An exposed phenylalanine, set on a strand among arginines, is the most distinctive residue of this site on a Bacillota RNA 2',3'-cyclic phosphodiesterase. The binder is a nanobody of 120 residues. Every structure here is modelled, so each effect on binding is a prediction rather than a measurement.

Target sequence: MRAFIGMDFDKGLKDELNGIQKVLKINSKKGNWVPSSNFHITLKFLGDISEEQVDAIDRIIKSAVVNTSPLSITLDKLGYFNIRSNQYGVIWIGIKGEMMKLNAIYGIIEKEMKVIGFPKEKRKLTPHITLGRRVILDLPFSQLREQVDHELGKEFLLDNLTLMKSEEIMRKRVYTPIKSYKFNKILEKNHR

Starting nanobody: QVQLQESGGGLVQAGGSLRLSCAASGSIISDYNVGWYRQAPGKQRELVAAIYNDGSTNYANSVKGRFTISRDNAANTVYLQMNSLKPEDTAVYYCNVTDEPLPSDDYGYWGQGTQVTVSS

Co-folded model of the target and the binder:
Amino acid sequence: MRAFIGMDFDKGLKDELNGIQKVLKINSKKGNWVPSSNFHITLKFLGDISEEQVDAIDRIIKSAVVNTSPLSITLDKLGYFNIRSNQYGVIWIGIKGEMMKLNAIYGIIEKEMKVIGFPKEKRKLTPHITLGRRVILDLPFSQLREQVDHELGKEFLLDNLTLMKSEEIMRKRVYTPIKSYKFNKILEKNHR
Amino acid sequence: QVQLQESGGGLVQAGGSLRLSCAASGSIISDYNVGWYRQAPGKQRELVAAIYNDGSTNYANSVKGRFTISRDNAANTVYLQMNSLKPEDTAVYYCNVTDEPLPSDDYGYWGQGTQVTVSS
Repeated sequence: MRAFIGMDFDKGLKDELNGIQKVLKINSKKGNWVPSSNFHITLKFLGDISEEQVDAIDRIIKSAVVNTSPLSITLDKLGYFNIRSNQYGVIWIGIKGEMMKLNAIYGIIEKEMKVIGFPKEKRKLTPHITLGRRVILDLPFSQLREQVDHELGKEFLLDNLTLMKSEEIMRKRVYTPIKSYKFNKILEKNHR
Repeated sequence: QVQLQESGGGLVQAGGSLRLSCAASGSIISDYNVGWYRQAPGKQRELVAAIYNDGSTNYANSVKGRFTISRDNAANTVYLQMNSLKPEDTAVYYCNVTDEPLPSDDYGYWGQGTQVTVSS
């Protein structure tokens, strides 16, 4: 099965992202827009995994989350991957907040996944939430970023790692949680 | 739209070499991240080598030191030089052109594939 390790979102964050995506849609001639149910952060794409690998991955993720409290984040600036002529390959929104905690858990995942045969990513993690692909804007990107920036500042909690199955079902990309691993809320209560 | 044509596959004895080519048309290949993937019979596709738009490269552990990915911008082509080939390198090899970080095969453009067969 095709799988990745990521962070899934509650309804409140998905609704906020949907609101930001509407600003993009209004200001775009064209785009392939990510459905609200598919909003996530990818930490590591795994490709095809076997049932034996799922068991090993389960142990790794369980160990990784045991000492991590929920992360307080806010949405950060719009960004993009690749532009050619007038088309943006990927438009995404970033996050800020407890980035040291995010980088720590990412480091554990990369280290332990290497032990079981998944190559370690050497490039720095750019945590991002994809909103649309192959987007053609009606205005300069800097003006769109400024409009979106006025809507940012609300605080959210990221409280999980999720092993996500990626399938094409009826010609649509469908992400199905194999298992969700909650961070330790007891640590959060003591921290506040 | 990007069209991709892989070539350079074939039959080779163990220890031999092949050079695969991924020629692009309809866009400038250096603007993308490019991955060489392989798929052996009964297995899923795996990333073996990547060259990013910034020129940095990455390799699967199974091919490090034996395979080299490179790009010729004038030819609008990405190459995979495969040395010291082993029977386990037998697969259909595909190039993928994407805006996404690699490995990712959910989005982007794929070539038709080229067969590599390594006899013992």

Numbering runs sequentially along each chain and follows no antibody scheme. The phenylalanine is the target's F45. The nanobody's CDR3 reaches it, along with the target's F81, R2 and R133. CDR1 lies against the target loop carrying N82 and R84, while CDR2 meets the target's R123. Each trial is built on and compared with the best design so far, the incumbent.

## Trial 1: position 108

When G to N at position 108 is introduced into the starting design, predicted binding declines sharply. The binder's G108, in CDR3, only grazes the target's R134, and with asparagine there the complex has no reliable pose. Glycine may allow a backbone shape or a close fit that a side chain disturbs. The starting design remains the incumbent.

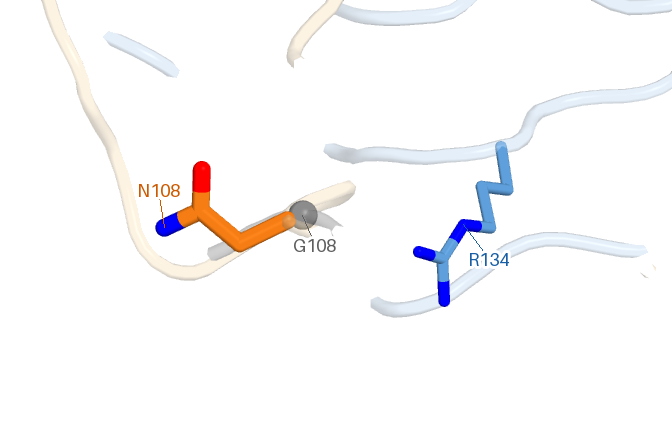
G to N at position 108 beside the target's R134, with the variant laid onto the earlier pose; the old residue is gray, the new one orange and the target blue. Here and below, any dashes link polar atoms that lie close in one sampled model; the text counts only contacts that most of the models share.

## Trial 2: position 99

Next is D to E at position 99, and the predicted call is reduced binding. The binder's D99, in CDR3, hydrogen-bonds to the target's N82, rests against N82 and G89, and forms a salt bridge with R84. The glutamate variant cannot be placed with confidence. Charge is conserved, so the likely trouble is the extra methylene, which would push the carboxylate past its partners. D99 stays.

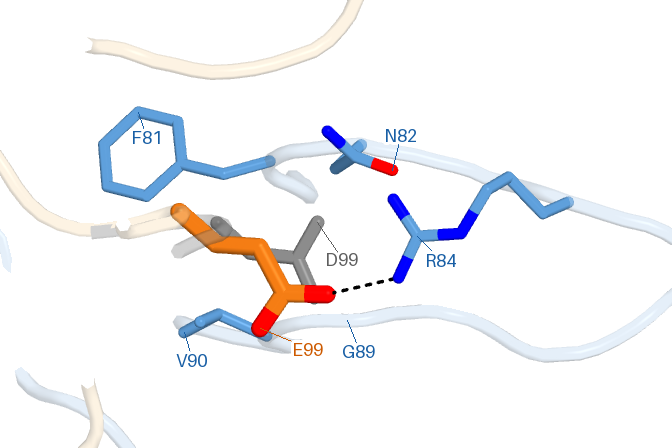
D to E at position 99, with the target's F81, N82, R84, G89 and V90.

## Trial 3: position 100

The computed outcome of E to I at position 100 is a greatly destabilized complex. The binder's E100 forms a salt bridge with the target's R133, whereas the isoleucine variant has no dependable pose. A hydrocarbon side chain cannot pair with arginine's charge, which probably explains the loss. E100 is retained.

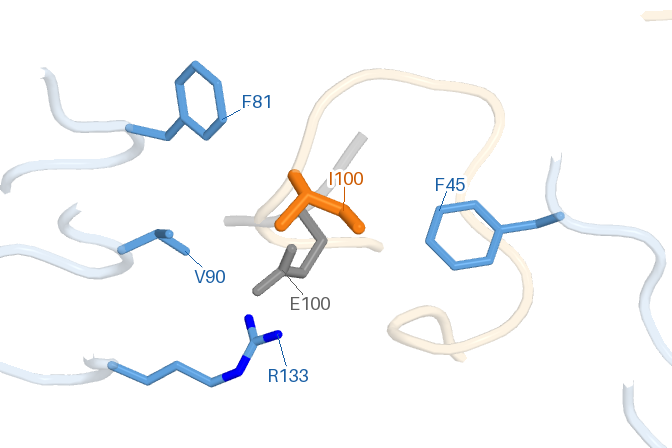
E to I at position 100, with the target's F45, F81, V90 and R133.

## Trial 4: position 108

G to Y at position 108 is expected to leave the nanobody binding far less tightly. Glycine's faint contact with the target's R134 again gives way to an uncertain pose. A modest amide and a large ring fare alike, suggesting that this part of CDR3 needs glycine's flexibility or small size. The incumbent is unchanged.

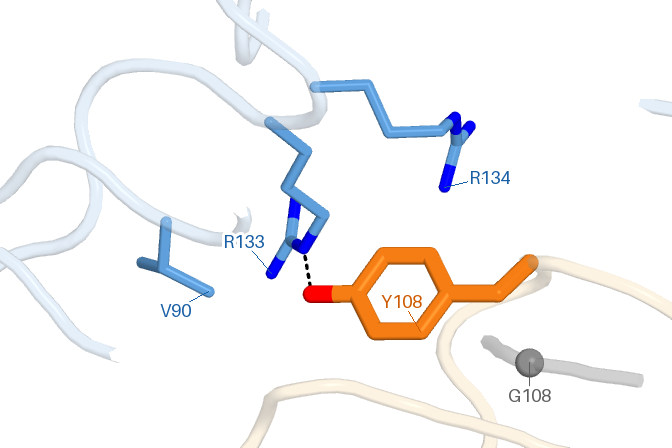
G to Y at position 108, with the target's V90, R133 and R134.

## Trial 5: positions 107 and 109

When Y to F at position 107 and Y to I at position 109 enter together, predicted binding improves. The binder's Y107 hydrogen-bonds to the target's R133 and lies against it. F107 lacks the hydroxyl for that bond, but its ring contacts both R133 and the target's R173. The binder's Y109 only brushes the target's R134, and I109 makes no lasting contact.

Nearby, the binder's D106 gains a hydrogen bond to the target's S166 and packs against R173. This stretch of CDR3 may be settling into a better fit, though neither replacement can be credited alone. Both pass into the new incumbent.

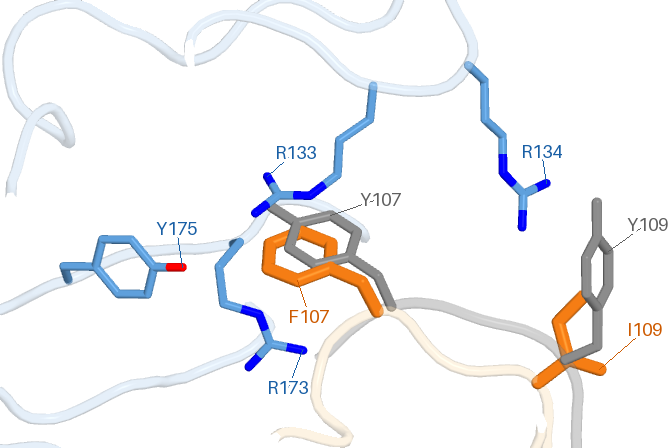
Y to F at position 107 and Y to I at position 109, with the target's R133, R134, R173 and Y175.

## Trial 6: position 31

For D to Y at position 31, the predicted call is enhanced binding. In the incumbent, this CDR1 residue hydrogen-bonds through its backbone to the target's N82 and packs against R84. Tyrosine does the same, so the contacts alone do not explain the gain. Its ring may offer arginine's flat guanidinium group a broader surface than aspartate does. Y31 is carried forward.

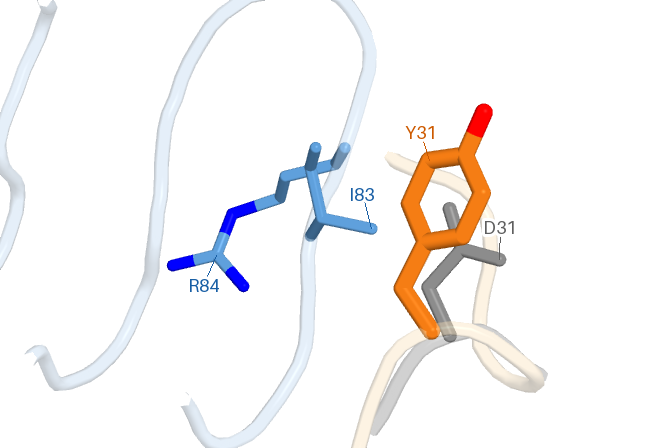
D to Y at position 31, with the target's I83 and R84.

## Trial 7: position 102

The modelled outcome of L to I at position 102 is a less stable complex. Both side chains at this CDR3 position scarcely reach the target's E121. Elsewhere, the binder's framework R45 is no longer close to the target's R2, but separating like charges should, if anything, help. The contacts leave this result unexplained, and L102 stays.

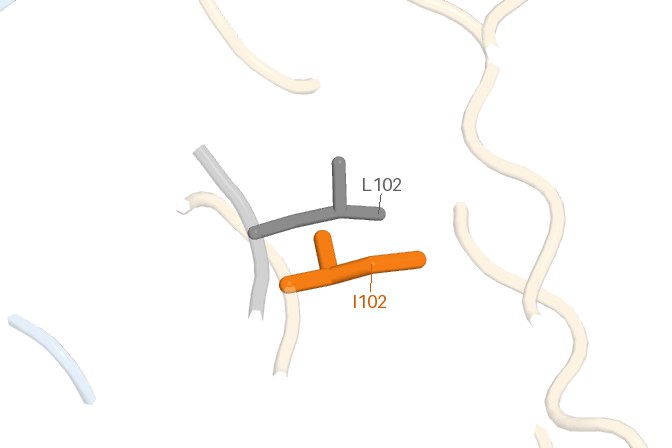
L to I at position 102, with no target residue near enough to draw.

## Trial 8: position 104

S to N at position 104 is expected to leave the nanobody binding more tightly. Serine and asparagine both rest against the target's F45 from CDR3. No new partner appears, but the larger, planar amide may cover the ring better while staying polar. N104 joins the incumbent.

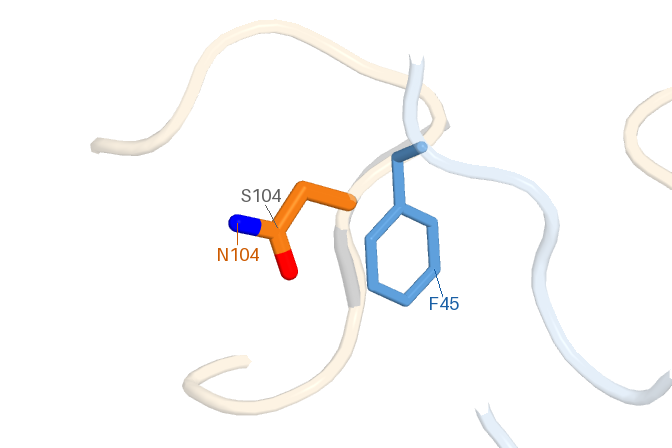
S to N at position 104, with the target's F45.

## Trial 9: position 101

When P to A at position 101 is introduced, predicted binding falls steeply. The binder's P101 packs against the target's F81, while alanine loses that contact and merely skims the target's R123. Proline both fits well against aromatic rings and restrains the backbone, so the replacement probably costs CDR3 packing and shape together. P101 is kept.

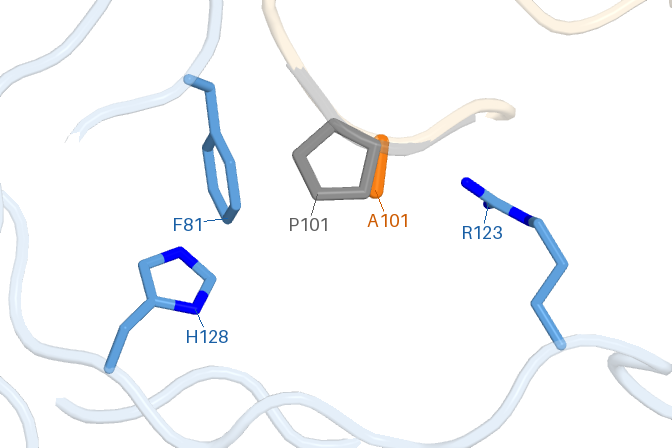
P to A at position 101, with the target's F81, R123 and H128.

## Trial 10: positions 52 and 98

Y to L at position 52 comes with T to I at position 98, and the predicted call is much reduced binding. The binder's Y52, in CDR2, lies against the target's R123, and its T98, in CDR3, lightly touches the target's N82. The double variant finds no trustworthy pose. Losing the ring beside arginine could be responsible, as could a bulkier, nonpolar residue at the base of CDR3, and this trial cannot separate them. Neither is adopted.

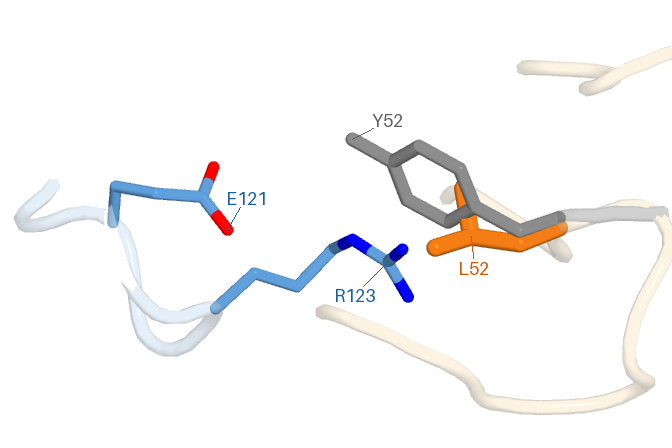
Y to L at position 52, with the variant laid onto the earlier pose and the target's E121 and R123 drawn.

## Trial 11: position 33

The computed outcome of N to M at position 33 is a strongly destabilized complex. The binder's N33, in CDR1, just reaches the target's N82, and methionine holds no steady contact.

Other contacts shift. The binder's Y52 gains a hydrogen bond to the target's E121, and its N58 gains one to the backbone of the target's K120. In the framework, Q44 loses its hydrogen bond to the backbone of the target's D48, and K64 moves away from the target's K122. Such scattered changes suggest that the longer side chain alters how the whole nanobody sits, so new hydrogen bonds need not mean a better fit. N33 remains.

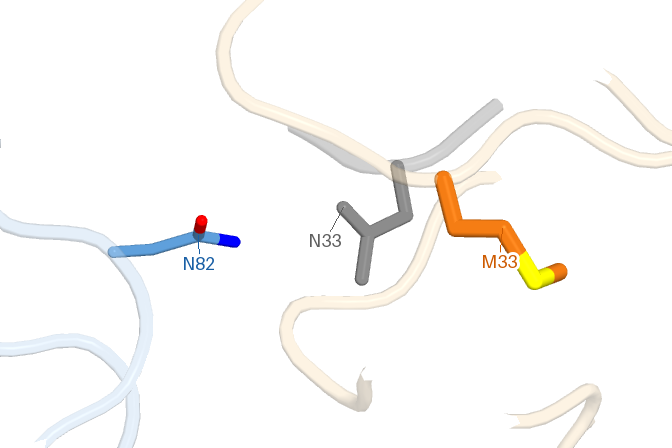
N to M at position 33, with the target's N82.

## Trial 12: position 52

Y to W at position 52 is expected to leave the nanobody binding about as tightly. Tryptophan lies against the target's R123 just as tyrosine does. Either aromatic ring seems to serve, with no evident benefit from the larger one. The incumbent keeps Y52.

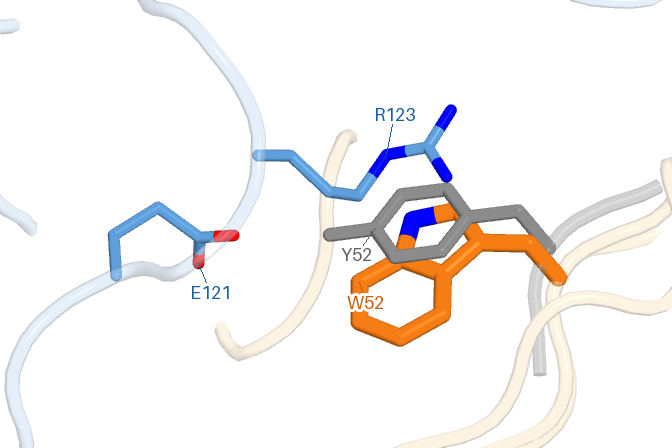
Y to W at position 52, with the target's E121 and R123.

## Trial 13: position 104

When N to V at position 104 is introduced, predicted binding drops markedly. Asparagine rests on the target's F45, but valine has no persistent target contact, and the binder's D105 moves against the ring instead. A hydrophobic residue might seem the natural partner for phenylalanine, yet both serine and asparagine hold that contact. Valine's branching near the backbone, or its lack of a polar group, may reshape the loop. N104 stays.

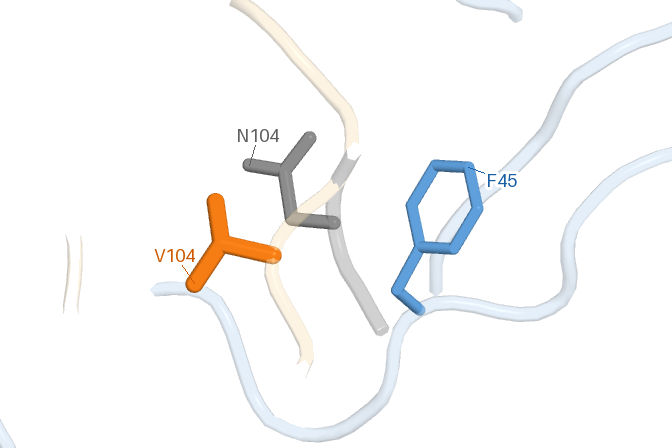
N to V at position 104, with the target's F45.

## Trial 14: position 102

L to I at position 102 returns, now with N104 in the binder, and the predicted call is essentially no change in binding. Both residues again only graze the target's E121. The contacts do not say why the earlier penalty is absent, but isoleucine helps in neither background. L102 is retained.

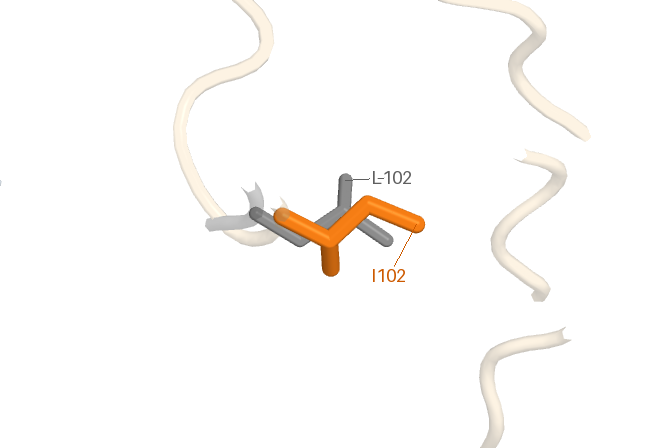
L to I at position 102, with no target residue within drawing range.

## Trial 15: position 32

The modelled outcome of Y to N at position 32 is a far less stable complex. The binder's Y32, in CDR1, packs against the target's R84, whereas asparagine gives up that contact and barely reaches the target's N82. The short amide probably cannot replace a ring lying along the arginine. Y32 stays.

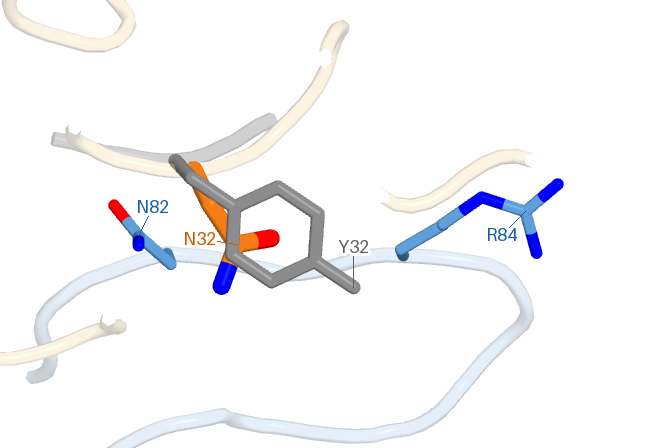
Y to N at position 32, with the target's N82 and R84.

## The best design

The last incumbent carries D to Y at position 31, S to N at position 104, Y to F at position 107 and Y to I at position 109. It is predicted to bind far better than the starting nanobody, and its interface is modelled with confidence.

Final nanobody: QVQLQESGGGLVQAGGSLRLSCAASGSIISYYNVGWYRQAPGKQRELVAAIYNDGSTNYANSVKGRFTISRDNAANTVYLQMNSLKPEDTAVYYCNVTDEPLPNDDFGIWGQGTQVTVSS

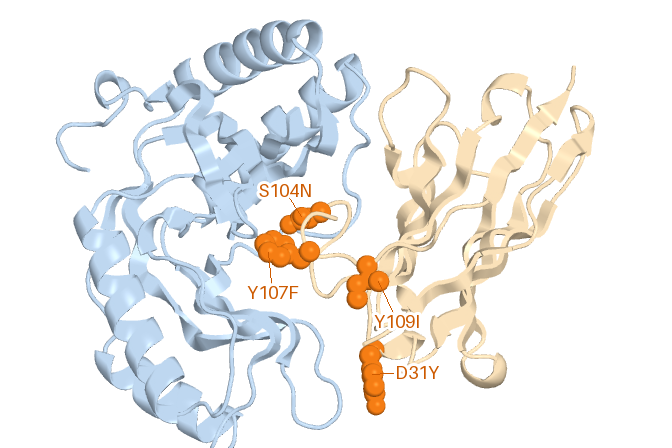
The whole final complex, with the target pale blue, the binder pale orange and the side chains that differ from the start as orange spheres.

## What this target wants

The predictions favor meeting the target's arginines with both acids and aromatic rings. The binder needs the short aspartate at 99 for the target's N82 and R84, and does best keeping glutamate at 100 for R133. Its D54 pairs with the target's R123, D105 with R2, and D106 with R2 and R173, although these acids are untested by replacement. The favored rings are the binder's Y31 and Y32 against R84, tyrosine or tryptophan at 52 against R123, and F107, tested only alongside I109, against R133 and R173.

Against the target's phenylalanines, the models prefer compact partners: proline at binder position 101 for F81, and asparagine at 104 for F45. They disfavor lengthening the acid at 99, making 100 or 104 hydrophobic, and shrinking 32 or 101. They also favor keeping the binder's G108 and N33, which hardly touch the target but where every replacement tried brings a large predicted loss.